The target is a dinitrogenase iron-molybdenum cofactor biosynthesis domain-containing protein from Thiomicrorhabdus, possibly a single domain of it: MKIAISSIDGKTICGDAGSCQGFLIYEISTNQTIHQTYIELSREQILKNLTTPISDIPDHPLTDINAFITQSIEKELQSRLESDDIKVVKTKDHEPLMALNQIELTCH

The starting binder is a nanobody: QVQLQESGGGLVQPGGSLRLSCAASGSGFNPVIMGWYRQDPGKGRELVALIDMLGNIVYAGSVKGRFTISRDNAKNTVYLEMSSLKPEDTAVYYCNALPLLASGRLRNFWGQGTQVTVSS

Predicted complex (target, then binder):
Amino acid sequence: MKIAISSIDGKTICGDAGSCQGFLIYEISTNQTIHQTYIELSREQILKNLTTPISDIPDHPLTDINAFITQSIEKELQSRLESDDIKVVKTKDHEPLMALNQIELTCH
Amino acid sequence: QVQLQESGGGLVQPGGSLRLSCAASGSGFNPVIMGWYRQDPGKGRELVALIDMLGNIVYAGSVKGRFTISRDNAKNTVYLEMSSLKPEDTAVYYCNALPLLASGRLRNFWGQGTQVTVSS
């Protein structure tokens, strides 16, 4: 499972998903391994600049994510992500660990 | 099915200390995130502390510096050491675990809760 979190500083949840250049990536496997990485998008990779779904862009750094956590996102971008079966979570929290816990709280 | 069993709650005077523990029962269960929430009657649950398998920790601002969360991954057990307890810390404390299930889902599991009462 891959979870992307918008993060300008690589430590806290911050920024708008569409204009954000930086993302924390949590990769969690059933083998109980966790990888946490920080990535930066090029200007042409920034989500608001895309005209096609991420699934149509094989080299995009956010390819194959299962969930997206951010503080703000425009409805058009959210709809585009959800059409690719990406769960979109909006949060007022600044701590990634708190937001990761909330994913299941909304799926009761 | 995963079951979480809390222990260590009770009545304590202001300034006192308690240690909560929560053990996960069930084979093959290894939660990515474990932690503690608390709830006053008539209110929603509020975060107290979270810890992941990498040792990253988050505390609520109201408990930072007074509470310490720790985890024994071999026993699938999380601990909360509470010190300098205040009357406002009075609540039911719920253990929380977030495993990645074999189905590929992240799903929260909750304990039944343990009462902590801080009263003079």

Residues are numbered sequentially along each chain, not by an antibody scheme. Every structure and outcome here is computed, so effects on binding are predictions rather than measurements.

The site combines a target helix bearing L97, M98, L100 and N101 with neighboring strands bearing M1, I28, Q32 and I34. The binder's I33, L47, L50, D52 and V58 cover the helix, while its Y37, N96 and N108 hydrogen-bond to target N101. Binder V32, M53, L54, L100 and L106 meet the strands. Each round alters the baseline, the best design so far.

## Round 1: I33→T + L54→Y + L106→V

These replacements, one in each CDR, score below the baseline. T33 gives up isoleucine's contact with target L100 and hydrogen-bonds to target N101. Y54 extends from target I34 to H35 and Q36, bonding to their backbone, while V106 stays against target M1. Lost nonpolar contact may outweigh the new hydrogen bonds, but no replacement is tested separately.

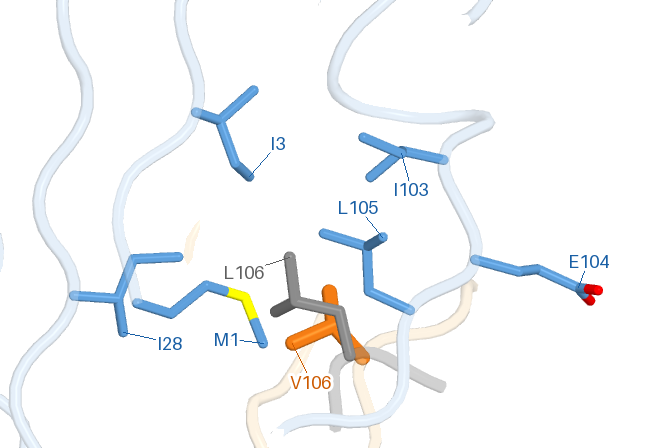
L106→V near target M1, I3 and L105, with the old side chain gray, the new one orange and target residues blue. Dashes in these pictures mark polar contacts in a single prediction; the discussion ignores those that don't recur across predictions.

## Round 2: L54→M

Methionine at this CDR2 position scores level with the baseline. It rests against target I34 as leucine does, although binder M53 loses contact with target Q32. Either flexible, nonpolar side chain seems able to cover I34.

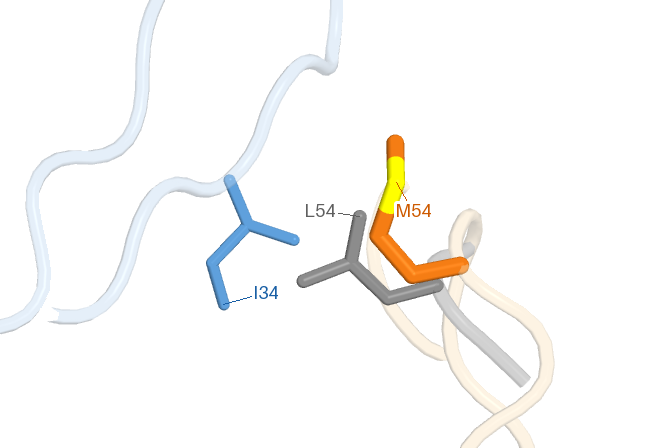
L54→M beside target I34.

## Round 3: I33→V + L54→F + I57→K

This combination across CDR1 and CDR2 leaves the score about the same. The shorter V33 only grazes the target helix, whereas F54 spreads over target I34, H35 and Q36. K57, like isoleucine, hardly reaches target L97. Elsewhere, binder D52 gains a hydrogen bond to target Y26. Gains and losses may cancel, and the starting design remains the baseline.

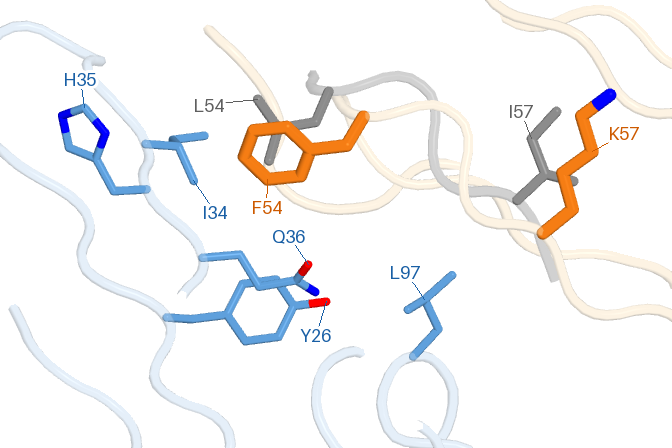
L54→F and I57→K with target Y26, I34, H35, Q36 and L97.

## Round 4: L50→Y

Tyrosine at this CDR2 position scores far below the baseline. The original leucine fits against target L97, M98 and N101, but the variant yields no reliable model of the complex. A plausible explanation is that a rigid aromatic ring is too bulky for the space against the helix.

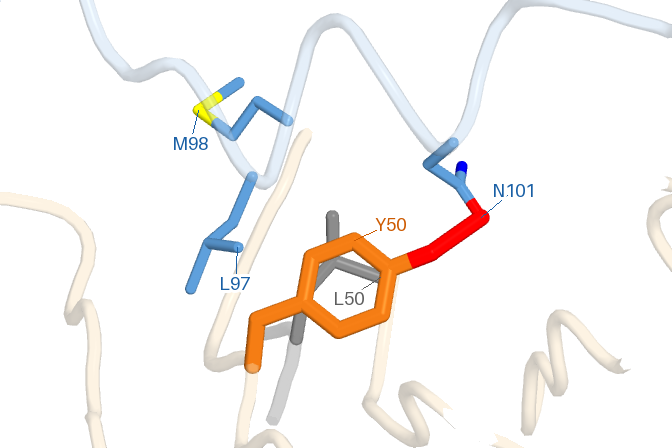
L50→Y with target L97, M98 and N101.

## Round 5: N108→H

This CDR3 replacement scores above the baseline and is carried forward. Histidine keeps asparagine's hydrogen bond to the backbone of target N101 and also lays its ring against that residue. The pairing of a polar bond with a flat contact surface may explain the gain, which comes even though binder N96 loses its bond to N101 and binder R107 leaves target E104.

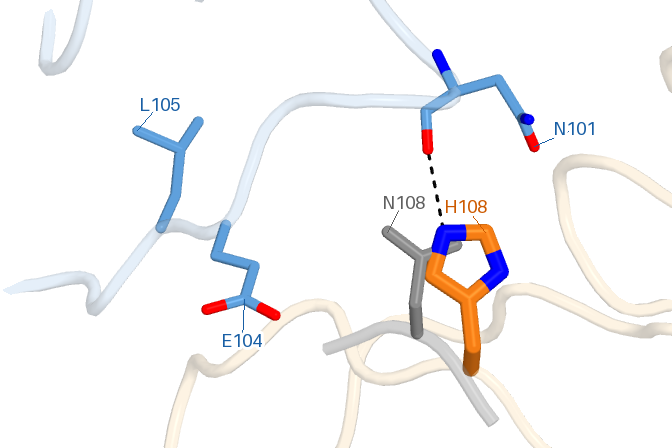
N108→H with target N101, E104 and L105.

## Round 6: N30→Q

Lengthening this CDR1 amide makes no appreciable difference to the score. Asparagine only brushes target Q32, and glutamine reaches far enough to rest against it. Reach alone is apparently not enough, so the baseline keeps N30.

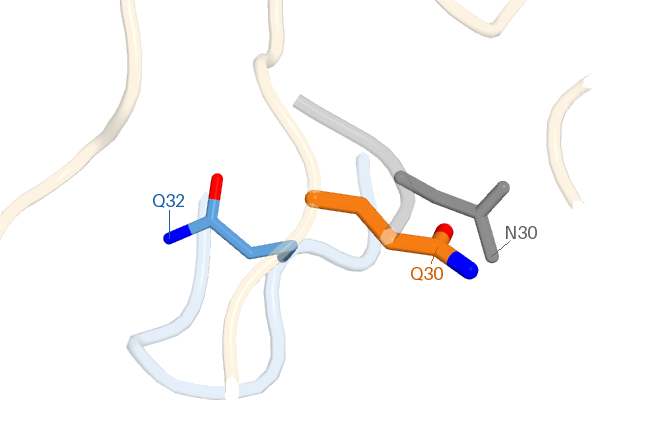
N30→Q beside target Q32.

## Round 7: I57→Y

With tyrosine at this CDR2 position, the design ties with the baseline. Old and new side chains both make only glancing contact with target L97. Together with the lysine of round 3, this suggests a peripheral position whose chemistry matters little.

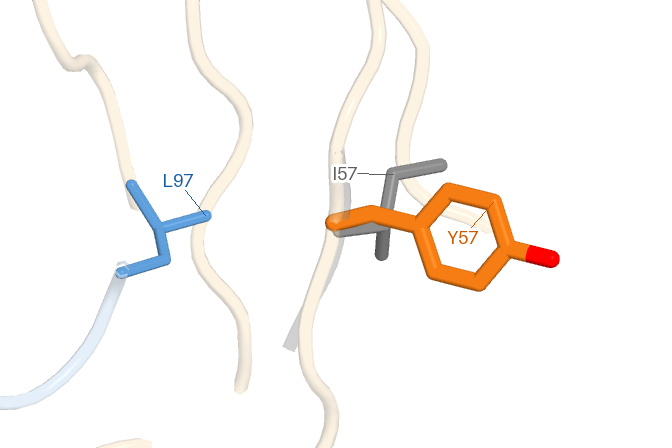
I57→Y near target L97.

## Round 8: I33→R + L54→F + N96→T

The score falls far below the baseline with these replacements in CDR1, CDR2 and at the base of CDR3. In the baseline, I33 lies against target L97, L100 and N101, L54 covers target I34, and N96 just reaches N101. The variant cannot be placed with confidence. Since F54 is tolerated in round 3, a long, charged arginine on the nonpolar helix face is the likelier cause, though T96 cannot be excluded.

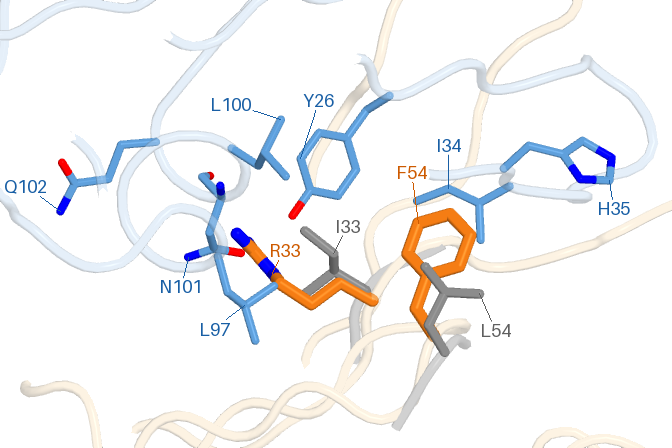
I33→R and L54→F laid onto the earlier design's pose, with target I34, H35, L97, L100 and N101.

## Round 9: N30→L + I33→L + L50→I

Together, these CDR1 and CDR2 replacements score on a par with the baseline. L30 is as marginal to target Q32 as asparagine is. L33 retains target L97, L100 and N101, and I50 retains target L97, M98 and N101. The helix appears to accept exchanges between aliphatic side chains of equal size. None is carried forward.

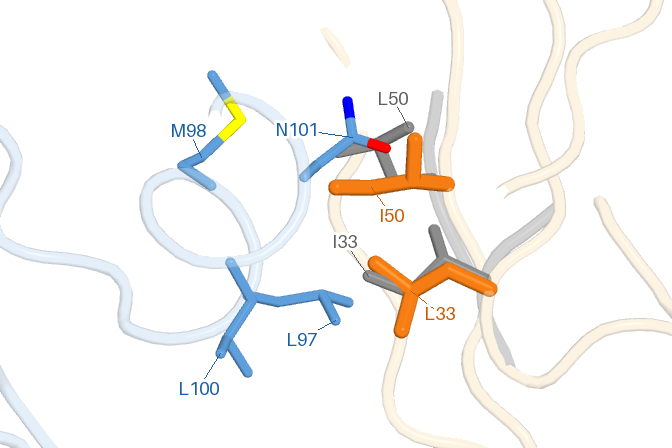
L50→I and I33→L against target L97, M98, L100 and N101.

## Round 10: A102→R

Arginine at this CDR3 position leaves the score essentially unchanged. Alanine has no stable contact with the target, and arginine merely skims target T30, while binder M53 loses contact with target I34. The new charge probably remains mostly in solvent.

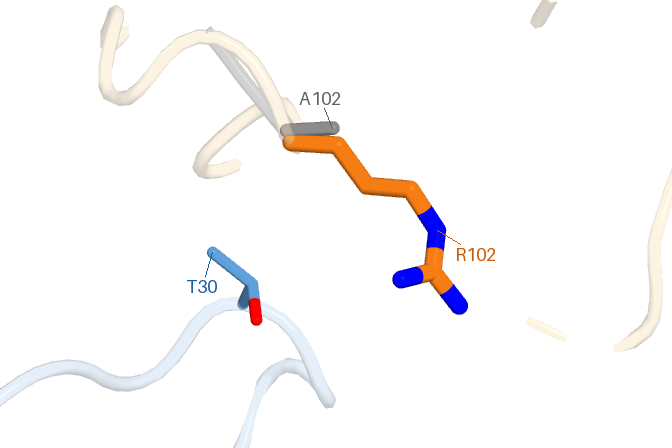
A102→R near target T30.

## Round 11: L101→K

This CDR3 replacement also scores about even with the baseline. Leucine makes no lasting target contact, and lysine at most brushes target T30. The backbone of binder H108 gains a hydrogen bond to target E104, without evident benefit. This part of the loop seems exposed enough to tolerate a charge.

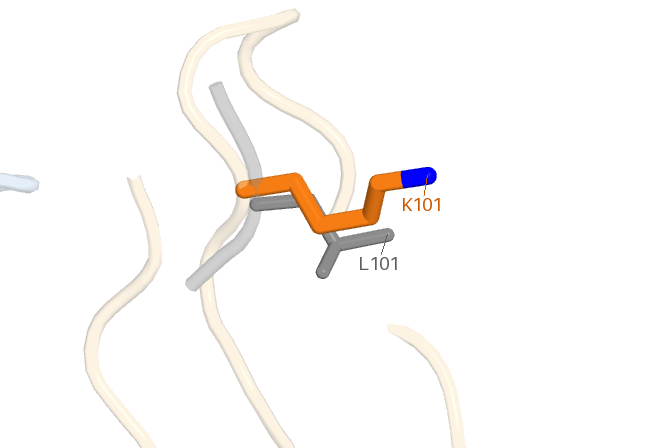
L101→K, with no target residue close enough to be drawn.

## Round 12: D52→K

Reversing this CDR2 charge scores far below the baseline. Aspartate sits against target L97, whereas the lysine variant has no dependable bound arrangement. Lysine's length, its charge or the loss of the carboxylate could each be responsible.

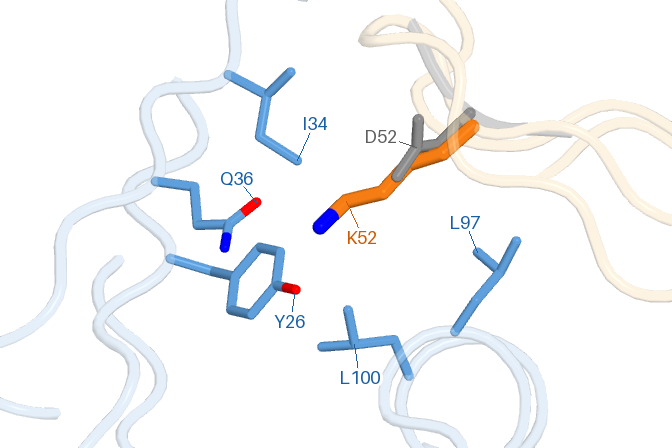
D52→K laid onto the earlier design's pose, with target Y26, I34, Q36, L97 and L100.

## Round 13: N30→I

Isoleucine at this CDR1 position scores above the baseline and is adopted. It turns a faint contact with target Q32 into a close one, although binder L50 loses target M98. Glutamine reaches Q32 without a gain, and leucine, tried in combination, scarcely reaches it. The advantage may therefore lie in isoleucine's nonpolar, β-branched shape.

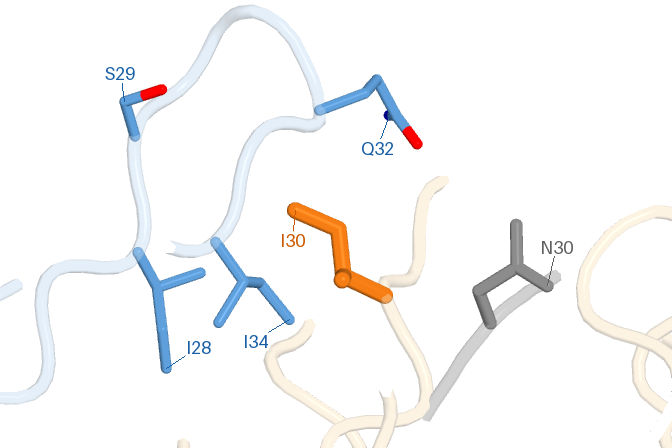
N30→I with target I28, S29, Q32 and I34, the old binder laid onto the new pose.

## Round 14: D52→A

Shortening this CDR2 side chain sends the score far below the baseline. Alanine still contacts target L97, so the contacts do not explain the drop. Because both a larger and a smaller replacement fare badly, the carboxylate itself probably matters. It may support the loop or engage target Y26, as seen in round 3.

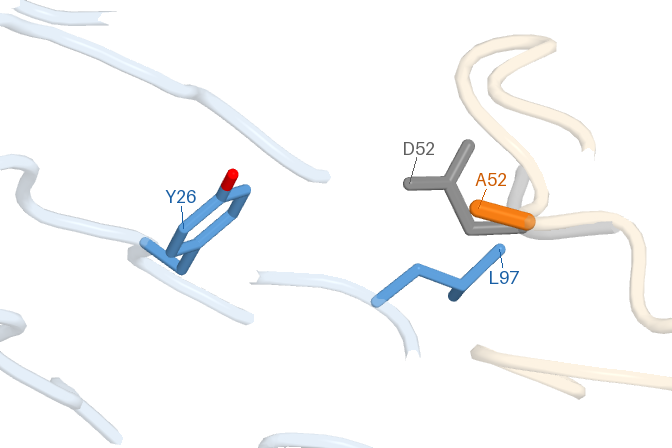
D52→A with target Y26 and L97.

## Round 15: V32→P

Proline at this CDR1 position scores below the baseline. Valine contacts target I28, whereas proline shifts to target Q32 and I34. Its neighbors lose ground: binder I30 leaves Q32, and binder I33 leaves target L100 and N101. Proline's constrained backbone may reshape the loop at their expense.

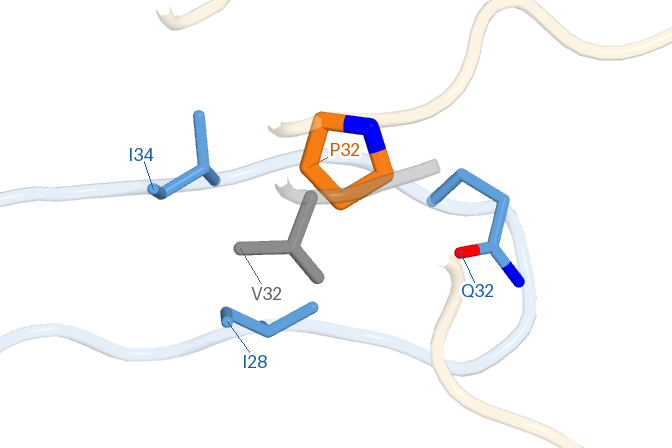
V32→P with target I28, Q32 and I34.

## Round 16: P31→I + V32→F + A102→Q

These replacements in CDR1 and CDR3 score above the baseline, and all are kept. F32 extends valine's contact with target I28 to Y26, I34 and L100, a hydrophobic patch spanning strands and helix. Binder I30 also gains target T33. I31, like proline, has no steady target contact, and Q102 only grazes target T30. The aromatic ring is the most plausible source of the gain, but it is not tested alone.

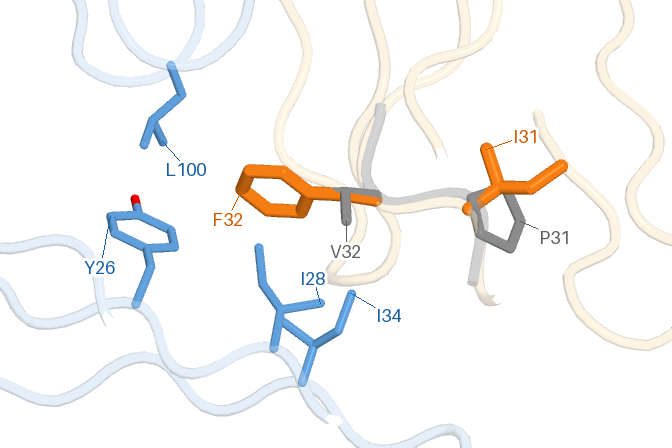
V32→F and P31→I with target Y26, I28, I34 and L100.

## Round 17: I30→D + L50→F + H108→F

With one replacement in each CDR, this variant scores far below the baseline. No credible complex emerges, and each change has a possible cost. D30 puts a charge where isoleucine meets target Q32 and T33. F50 brings a ring to the position facing target L97 and N101, as in round 4. F108 cannot make histidine's side-chain hydrogen bond to the N101 backbone. Their effects cannot be separated.

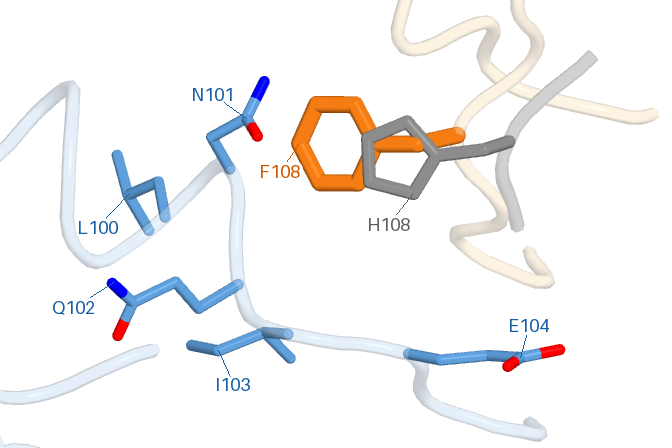
H108→F with target L100, N101, Q102, I103 and E104.

## Round 18: L98→V

Despite its conservative chemistry, this CDR3 replacement scores far below the baseline. Leucine lies against target N101, which the shorter valine hardly reaches. Backbone hydrogen bonds from binder G104 to target C107 and from binder H108 to target E104 also disappear. L98 may both fill space beside the helix and hold CDR3 against the target's C-terminal segment.

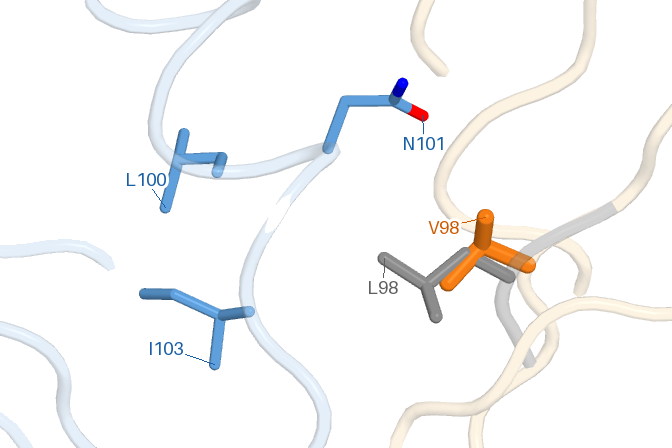
L98→V with target L100, N101 and I103.

## Round 19: L98→A + G104→D + L106→V

These CDR3 replacements score far below the baseline. A98 no longer contacts target N101, and D104 loses glycine's backbone bond to target C107. V106 keeps its backbone bond to target L105 but leaves target M1, while binder H108 separates from target E104. Round 18 suggests that shortening L98 could be enough to cause the drop, so the cost of the other changes is uncertain.

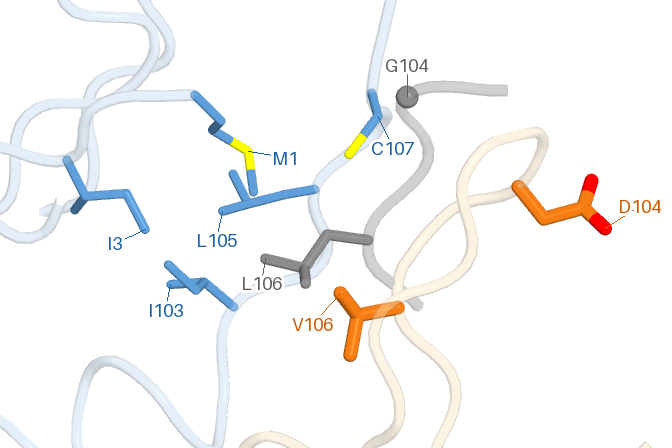
L106→V and G104→D with target M1, I3, I103, L105 and C107.

## What the target asks of a binder

The best design is that of round 16, carrying N30→I + P31→I + V32→F + A102→Q + N108→H. It scores far above the starting design, and its interface is predicted with confidence.

Its sequence is: QVQLQESGGGLVQPGGSLRLSCAASGSGFIIFIMGWYRQDPGKGRELVALIDMLGNIVYAGSVKGRFTISRDNAKNTVYLEMSSLKPEDTAVYYCNALPLLQSGRLRHFWGQGTQVTVSS

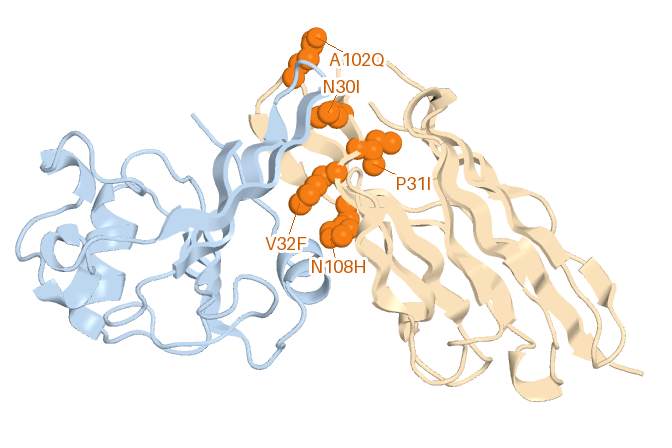
The final complex, with the target pale blue, the binder pale orange and side chains that differ from the start as orange spheres.

The predictions favor close coverage of the target helix around L97, L100 and N101. That means medium-sized aliphatic side chains at binder positions 33 and 50, aspartate at 52 and leucine at 98. Target N101 also takes hydrogen bonds from binder Y37 and H108, with histidine preferred to asparagine at 108.

On the strands, the models favor isoleucine at binder position 30, against target Q32 and T33, and probably phenylalanine at 32, across target Y26, I28, I34 and L100. Binder L100 and L106 cover target M1, and the CDR3 backbone pairs with the target's C-terminal segment. Binder positions 54, 57, 101 and 102 appear more permissive.

The predictions argue against an aromatic ring at binder position 50, proline at 32, replacing D52 or shortening L98. Charges at 30, 33 and 104 are also suspect, although each is seen only alongside other replacements.